Substitutions in an antibody Fv against the FliG middle domain

The target is a flagellar motor switch protein FliG middle domain-containing protein from Geobacteraceae.

Target sequence (residues cited without a chain label): MNYRAIAKKLLQEQPQTIAVLLARLPAQDASEIVKLLPDFVQADLLQRIVHIERLPEEVLAEIDATLDAILRSR

Starting Fv (heavy chain HC and light chain LC, each numbered sequentially): VH: QVQLVQSGAEVKKPGASVKVSCKASGYDFTDYNIHWVRQAPGQGLEWMGYINPELGTTKYNEKFKGKATMTSDTSASTAYMELSSLRSDDTAVYYCARLRGNYPALYYWGQGTTVTVSS VL: DIVMTQSPSTLSASVGDRVTITCKASQSVDSFLAWYQQKPGKAPKLLISDADSLQSGVPSRFSGSGSGTEFTLTISSLQPDDFATYFCQQVKKTPLTFGQGTKLEIK

The predicted pose of the binder on its target:
């Protein structure tokens, strides 16, 4: 998996969307991607991840589709 | 179209306070942080901090802790910065700004608010 | 705090010249560096993010390079619209510090 390319793609997304996308990745992959982000972005995303509330199923499906598109593109 | 529209120029005396507003439009206000940047006359740019309007949390440049207070009103899609105990060296243009996505660079800028502190 | 030092502070040039502005960080910022253009009375305009990524709508005569502690902004053939002040900003670690600026003046 090309973590640097994925990190670059994720930065194009809204901060809250990135937080949800990272929360749905395997912990190892999320950790490697987060380490490639600027320190202040990491801190902001972690704060958003901690405050994630349950999302409607259609929102989760859209997020999974976005994640699949990002992982497929390099 | 994303826009950040700031409140008008202010003239204040030393010791007073000022509250600058930054009204956001063209996007969901709580989805993005609002950064504040100042520019003293004839000087460079200084990053002051940001507010997360979803959570109400802030990150300050230590230089401005105790001087600046950043808040937001989500129902008005407006971020605020209050400067307290004004001194003449607080005279500057104050900008609000936002990232595009979460890309770490300030893409959208307000027009700036001039605050003049004179005795 | 990471100190950003730009050089030169003022640069005089003619239309058509190749112009290079340098920005040095007191410690590595990886590629987390932005370049801005500012004209008098206006807000800064983002030109380049991530050291070398040209923003949409910015003319291709602008380019950025560098990583770690040394970065350059190059204008390959200077145009009248390019006379402005240019700032770099590191965006790796808070506070997100700017360079002191480079004023590009018409010769």
């Amino acid at each position: 998996m090309n973590y640097r390319a994925i990190a670059k793609k994720l930065l194009q997304e809204q901060p809250q969307t990135i937080a949800v996308l990272l929360a749905r990745l395997p912990a190892q992959d999320a950790s490697e991607i987060v380490k490639l982000l600027p320190d202040f972005v990491q801190a902001d995303l972690l704060q958003r991840i901690v405050h994630i509330e349950r999302l409607p199923e259609e929102v989760l499906a859209e997020i999974d589709a976005t994640l699949d598109a990002i992982l497929r593109s390099r | 179209q994303v826009q950040l529209v700031q409140s008008g120029a202010e003239v204040k005396k030393p010791g007073a306070s000022v509250k600058v507003s930054c009204k956001a439009s063209g996007y969901d206000f709580t989805d993005y942080n609002i950064h504040w940047v100042r520019q003293a006359p004839g000087q460079g740019l200084e990053w002051m901090g940001y507010i997360n309007p979803e959570l109400g949390t802030t990150k300050y440049n230590e230089k401005f802790k105790g001087k600046a207070t950043m808040t937001s009103d989500t129902s008005a899609s407006t971020a605020y910065m209050e400067l307290s105990s004004l001194r003449s060296d607080d005279t500057a243009v104050y900008y609000c700004a936002r990232l595009r996505g979460n890309y770490p660079a300030l893409y959208y800028w307000g027009q700036g608010t001039t605050v003049t502190v004179s005795s | 705090d990471i100190v950003m030092t730009q050089s030169p502070s003022t640069l005089s040039a003619s239309v058509g010249d190749r112009v290079t502005i340098t920005c040095k960080a007191s410690q590595s910022v990886d590629s987390f560096l932005a370049w801005y253009q500012q004209k008098p009375g206006k807000a800064p305009k983002l030109l380049i993010s991530d050291a070398d990524s040209l923003q949409s709508g910015v003319p291709s005569r602008f380019s950025g390079s560098g990583s770690g502690t040394e970065f350059t902004l190059t204008i390959s053939s200077l145009q009248p619209d390019d006379f402005a002040t240019y700032f770099c900003q590191q965006v790796k670690k808070t506070p997100l510090t700017f360079g002191q600026g480079t004023k590009l003046e018409i010769k």

Nothing here is measured in a lab: structures and outcomes alike are computer predictions.

1. LC Phe32 to Val and LC Lys93 to Asn alter a ring resting on target Leu37 and Pro38 and a lysine grazing Asp39. According to the prediction, the pair makes the binder worse at holding the target. The mutant has no reliable pose, so contacts cannot explain the loss. The starting design remains the parent sequence, the best so far.

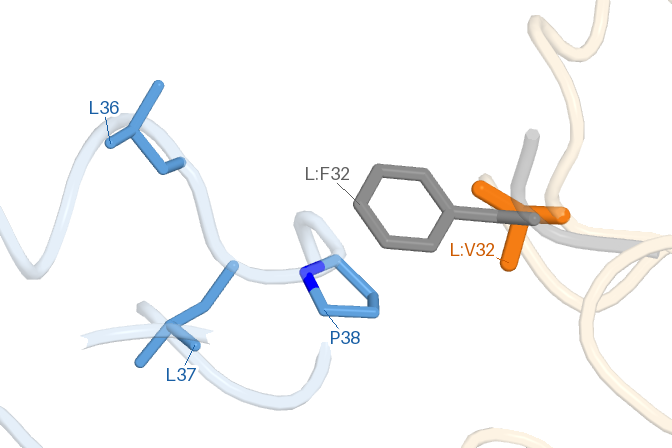
LC Phe32 to Val near Leu36, Leu37 and Pro38, with the old side chain gray, the new one orange and target residues blue. Only one of the repeated predictions is pictured each time, with dashes for its possible hydrogen bonds; some don't hold up in repeat predictions, and the text doesn't count them.

2. HC Asn33 to Leu replaces an amide that hydrogen-bonds to Asp44 and Arg48. For this mutant, predicted association is favored over the parent sequence. The leucine packs against Asp44 and the HC Asp31 backbone picks up Arg48, although HC Thr57 and LC Thr94 lose some packing. A nonpolar side chain may be cheaper to bury here than an amide. The substitution is carried forward.

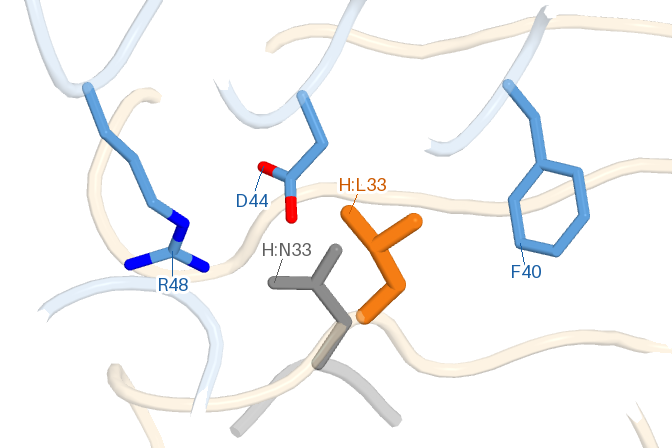
HC Asn33 to Leu, with Phe40, Asp44 and Arg48.

3. HC Leu99 to Tyr enlarges a residue lying against Phe40. The mutant is thought to be less able to bind. The tyrosine meets Pro15 instead, HC Tyr32 leaves Gln14, and HC Asn102 loses its backbone hydrogen bonds to Leu11 and Glu13. The ring probably does not fit the leucine's space and displaces its neighbors.

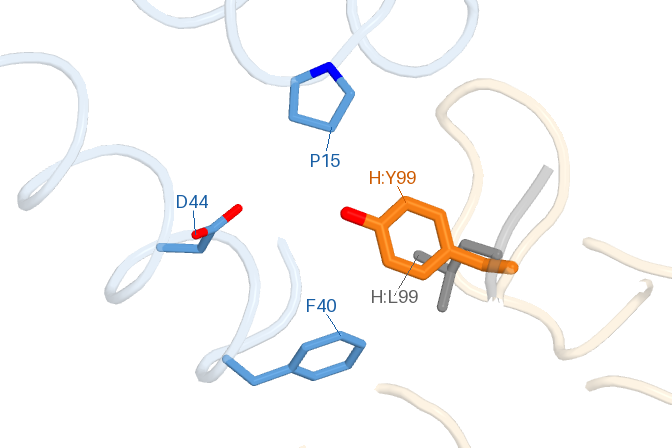
HC Leu99 to Tyr, with Pro15, Phe40 and Asp44.

4. LC Phe32 to Val and LC Thr94 to Tyr change the ring on Leu37 and Pro38 and a threonine that hydrogen-bonds to Asp39 through both backbone and side chain. The prediction makes this binder far worse at holding the target. No dependable pose emerges to explain why. LC Val32 is shared with mutant 1, which makes it a suspect, but neither mutant isolates it.

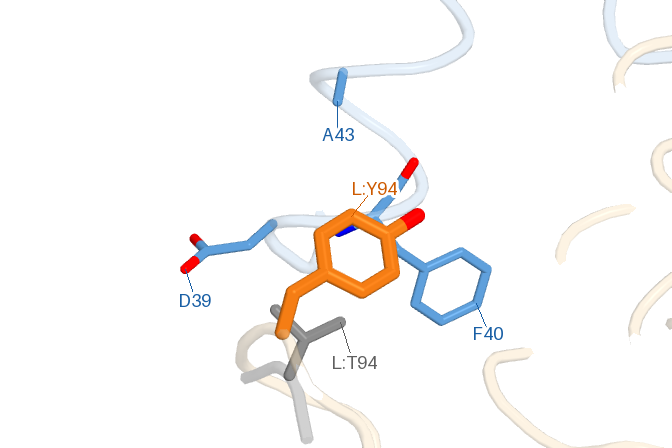
LC Thr94 to Tyr, with Asp39, Phe40 and Ala43.

5. HC Tyr50 to Asp and LC Phe32 to Trp replace one ring on Phe40 and another on Leu37 and Pro38. Modelled association is on par with the parent sequence, which is retained. The aspartate hardly reaches Phe40, while the tryptophan covers Leu11 and Pro38 and hydrogen-bonds to the Leu36 backbone. HC Thr57 regains its packing on Gln47. The substitutions could each be neutral or could offset one another.

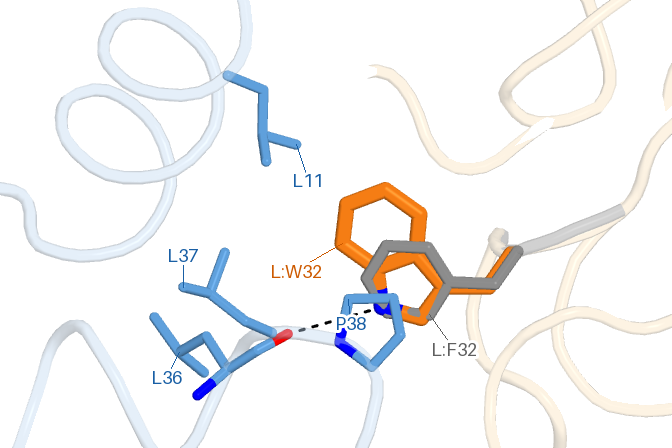
LC Phe32 to Trp, with Leu11, Leu36, Leu37 and Pro38.

6. HC Asn52 to Ser shortens a side chain that hydrogen-bonds to Asp44. The mutant is expected to be just as able to bind, and is not adopted. Serine only brushes Asp44, so the bond seems to add little, perhaps because water can replace it.

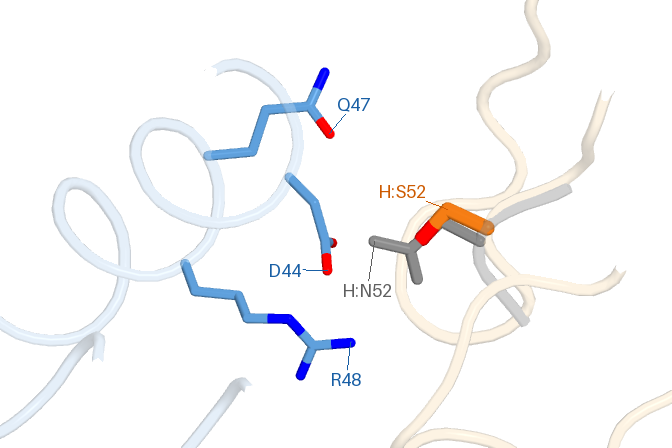
HC Asn52 to Ser, with Asp44, Gln47 and Arg48.

7. HC Thr30 to Glu and HC Tyr50 to Phe involve a glancing contact with Arg48 and the ring on Phe40. In the prediction, they leave the binder worse at holding the target. Both new residues keep much the same contacts, and HC Thr57 gains packing on Gln47, so the interface offers no clear cause.

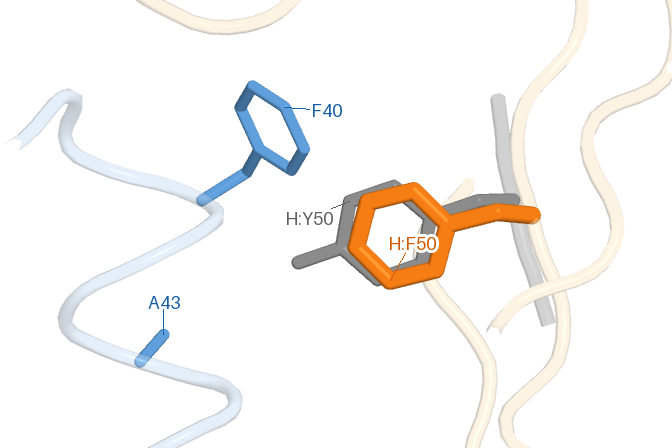
HC Tyr50 to Phe, with Phe40 and Ala43.

8. HC Asn102 to Arg changes a residue that nestles among Leu11, Pro15 and Ile18 and pairs its backbone with those of Leu11 and Glu13. Computed association is strongly disfavored relative to the parent sequence. Arginine merely skims Leu11 and Gln12, and HC Tyr103 also loses its backbone bond to Leu11. The long, positive side chain probably cannot fit this site and forces the loop away.

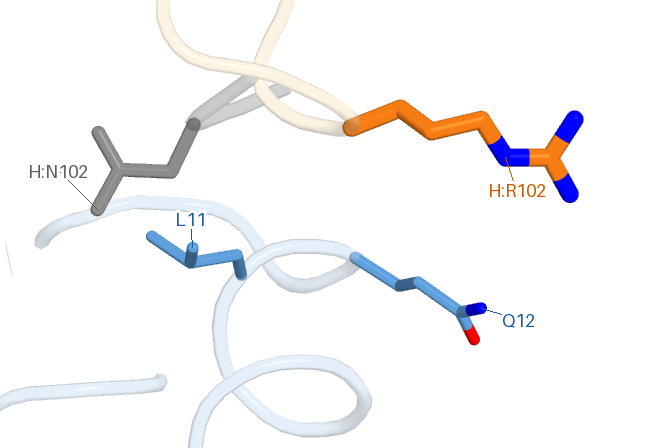
HC Asn102 to Arg, with Leu11 and Gln12 and the old binder laid onto the new pose.

9. HC Leu55 to Phe and LC Phe32 to Trp enlarge one residue on Gln47 and His51 and another on Leu37 and Pro38. The mutant is predicted to be better able to bind. The phenylalanine adds Arg48 to the leucine's contacts, and the tryptophan again spans Leu11 and Pro38 and bonds to the Leu36 backbone. Lys8 gains a hydrogen bond from LC Ser31 and packing from LC Asp50. Broader aromatic coverage plausibly helps, though neither substitution can take sole credit. Both enter the parent sequence.

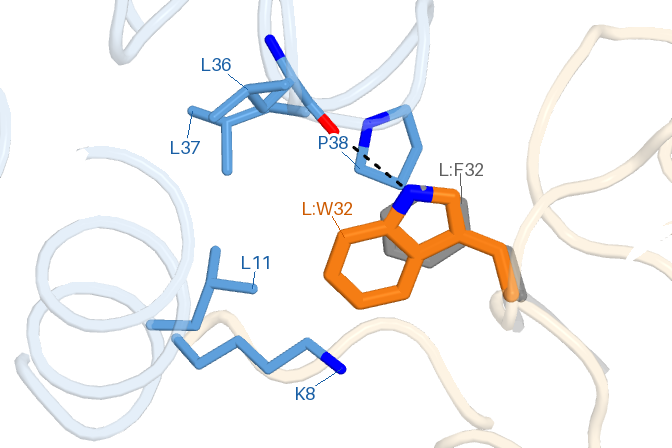
LC Phe32 to Trp, with Lys8, Leu11, Leu36, Leu37 and Pro38.

10. LC Ser31 to Asp puts a charge where serine hydrogen-bonds to Lys8. According to the prediction, the binder is no better or worse at holding the target. A salt bridge to Lys8 forms, but that lysine already pairs with LC Asp50 in the parent sequence, so a second acid may add little. Serine stays.

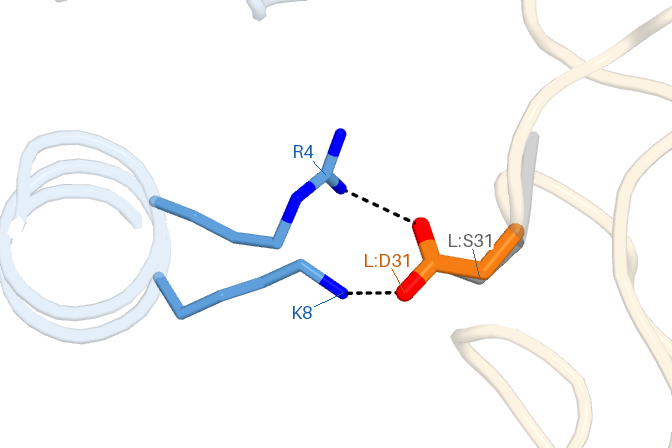
LC Ser31 to Asp, with Arg4 and Lys8.

11. HC Tyr32 to Thr and HC Phe55 to Glu replace the ring on Gln14 and Pro15 and the ring across Gln47, Arg48 and His51. Predicted association is disfavored relative to the parent sequence. The threonine makes no lasting contact, and the glutamate scarcely meets Gln47 and His51. Nearby hydrogen bonds rearrange, and HC Leu33 leaves Asp44. Lost aromatic packing at either site is a likely cause.

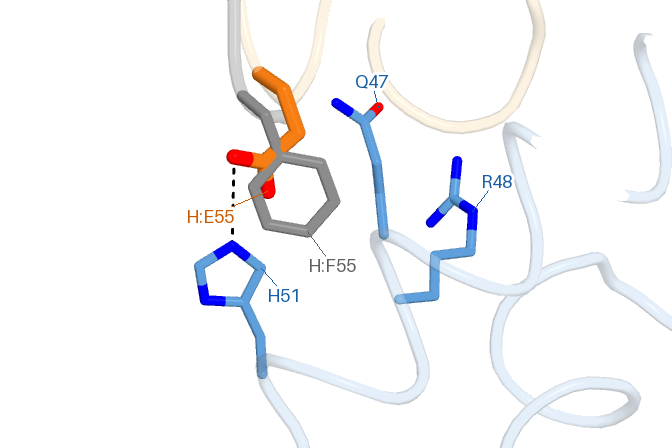
HC Phe55 to Glu, with Gln47, Arg48 and His51.

12. HC Glu54 to Asp and LC Lys93 to Phe affect a faint contact with Arg48 and packing on Asp39. The mutant is thought to be just as able to bind. The aspartate has no stable partner, while the phenylalanine still lies against Asp39. HC Asp31 gains a bond to Gln14 as contacts with Lys8 thin out. Both positions appear peripheral, and neither substitution is kept.

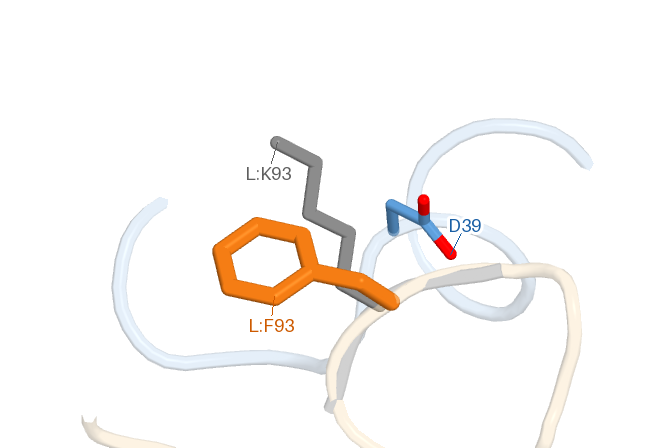
LC Lys93 to Phe, with Asp39.

13. HC Asp31 to Gln changes a residue whose backbone hydrogen-bonds to Arg48. The binder is computed to hold the target no better or worse, and the parent sequence stands. That bond survives, as it needs no particular side chain, and HC Glu54 gains a salt bridge to Arg48. HC Asn102 and HC Tyr103 lose their backbone bonds to the target, so these are apparently either compensated or dispensable.

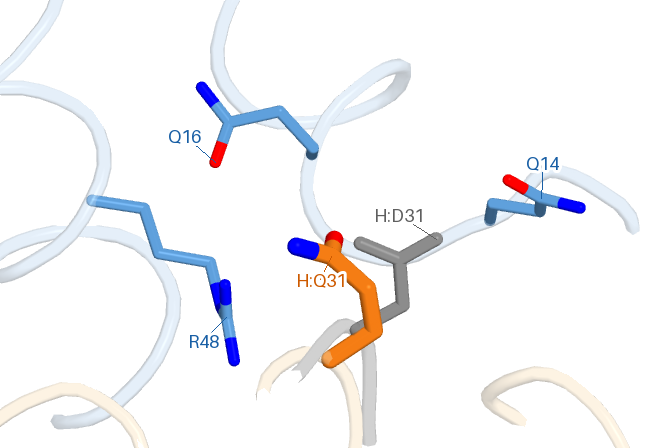
HC Asp31 to Gln, with Gln14, Gln16 and Arg48.

14. HC Tyr50 to Asp, now alone, replaces a ring on Phe40. Modelled association is on par with the parent sequence, so tyrosine stays. The aspartate has little contact with Phe40, and HC Asn102 loses its backbone bond to Glu13. Other residues around Phe40 probably cover it well enough.

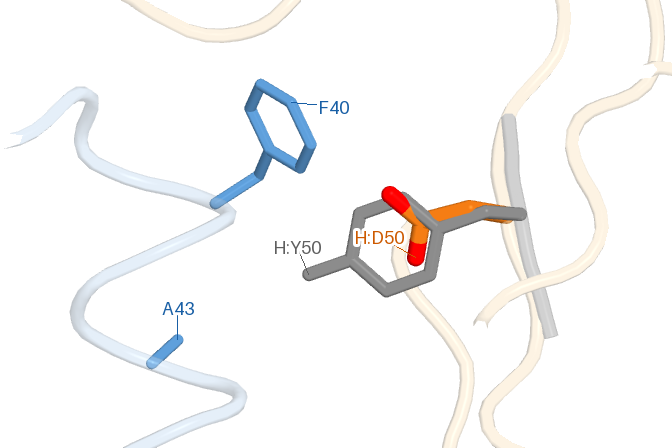
HC Tyr50 to Asp, with Phe40 and Ala43.

15. HC Phe55 to Lys and LC Trp32 to Ile exchange the ring on Gln47, Arg48 and His51 and the ring contacting Leu11, Leu36 and Pro38. The mutant is expected to be far less able to bind. The lysine packs against and hydrogen-bonds to His51 alone, and the isoleucine keeps only Pro38. HC Pro104 leaves Phe40, and Lys8 loses contacts. New polar bonds elsewhere apparently cannot make up for the two aromatic surfaces.

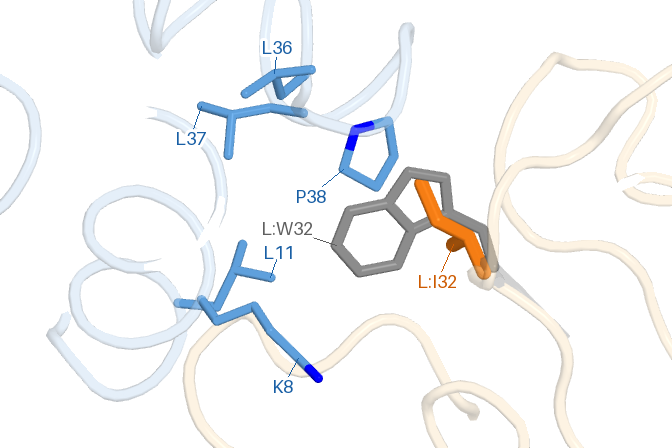
LC Trp32 to Ile, with Lys8, Leu11, Leu36, Leu37 and Pro38.

16. LC Lys93 to Phe, by itself, changes a side chain lying against Asp39. The prediction leaves the binder no better or worse at holding the target. The ring only grazes Asp39, suggesting that this packing matters little. Lysine is retained.

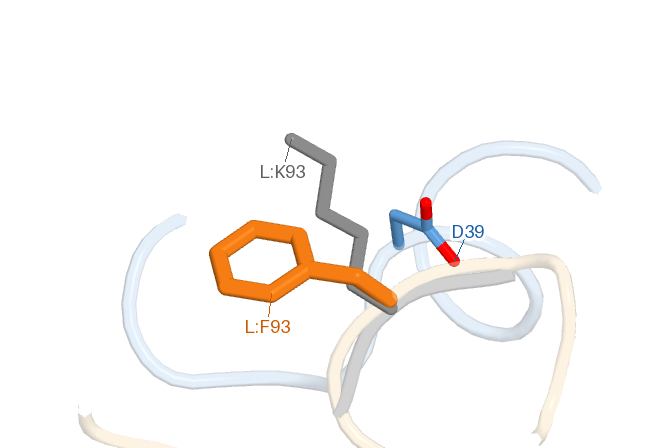
LC Lys93 to Phe, beside Asp39.

17. HC Tyr32 to Ala trims the side chain on Gln14 and Pro15. Predicted association is on par with the parent sequence, which stays unchanged. Alanine just brushes Arg48. HC Glu54 gains packing on Arg48, while HC Asp31 loses its bond there and HC Leu33 leaves Asp44. The ring seems dispensable, which points toward HC Glu55 in mutant 11, although threonine need not behave like alanine.

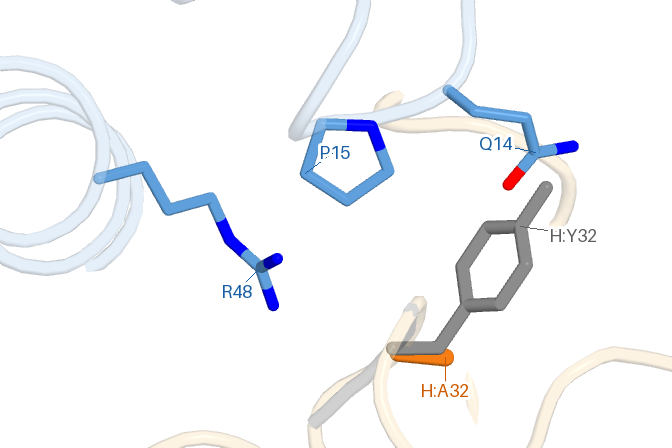
HC Tyr32 to Ala, with Gln14, Pro15 and Arg48.

18. HC Asn102 to Asp adds a charge to the residue that sits among Leu11, Pro15 and Ile18 and bonds to the Leu11 and Glu13 backbones. The mutant is predicted to be better able to bind, and the substitution is kept. Aspartate preserves both backbone bonds and the packing on Pro15 and Ile18, probably because its shape resembles asparagine's. The contacts do not explain the gain: the acid lies near the like-charged Asp44, and bonds from HC Thr30 to Arg48 and LC Ser31 to Lys8 disappear.

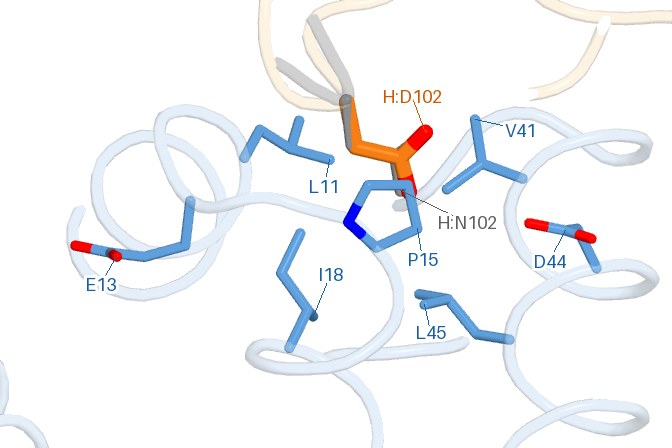
HC Asn102 to Asp, with Leu11, Glu13, Pro15, Ile18, Val41, Asp44 and Leu45.

The best design is mutant 18, which combines HC Asn33 to Leu, HC Leu55 to Phe, HC Asn102 to Asp and LC Phe32 to Trp. Its interface is modelled with confidence, and it is predicted to bind far better than the starting design.

Final sequence: VH: QVQLVQSGAEVKKPGASVKVSCKASGYDFTDYLIHWVRQAPGQGLEWMGYINPEFGTTKYNEKFKGKATMTSDTSASTAYMELSSLRSDDTAVYYCARLRGDYPALYYWGQGTTVTVSS VL: DIVMTQSPSTLSASVGDRVTITCKASQSVDSWLAWYQQKPGKAPKLLISDADSLQSGVPSRFSGSGSGTEFTLTISSLQPDDFATYFCQQVKKTPLTFGQGTKLEIK

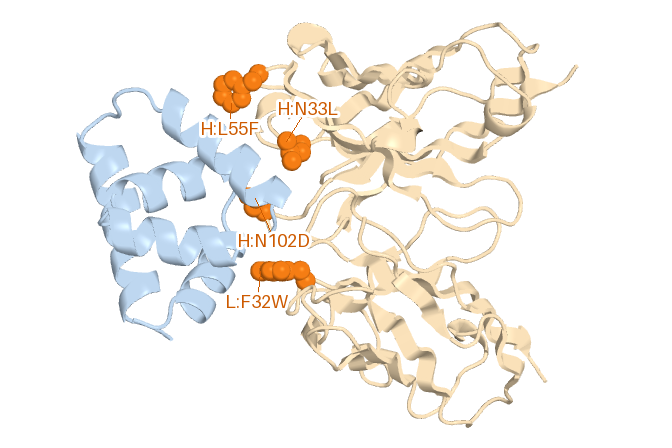
The whole final complex, with the target pale blue, the binder pale orange and side chains that differ from the start as orange spheres.

Against this target, the predictions favor large aromatics at two sites: tryptophan at LC 32, covering Leu11 and Pro38 and bonding to the Leu36 backbone, and phenylalanine at HC 55, across Gln47, Arg48 and His51. The evidence supports them as a pair. Around Phe40, they favor leucines at HC 33 and HC 99, within a largely nonpolar shell that also includes HC His35, HC Tyr50, HC Pro104 and LC Leu96. At HC 102 they favor a short side chain against Pro15 and Ile18, with aspartate the best of those tried.

The final model also holds Asp39 through LC Thr94 and the LC Lys92 backbone, and Lys8 through LC Asp50, though none of these is tested alone. Single substitutions at HC 31, 32, 50 and 52 and at LC 31 and 93 make little predicted difference, even when they add a salt bridge. The predictions argue against arginine at HC 102, tyrosine at HC 99, and HC Glu30 combined with HC Phe50. They also disfavor every mutant with a smaller aliphatic residue at LC 32 or a charged one at HC 55, although each of those carries a second substitution.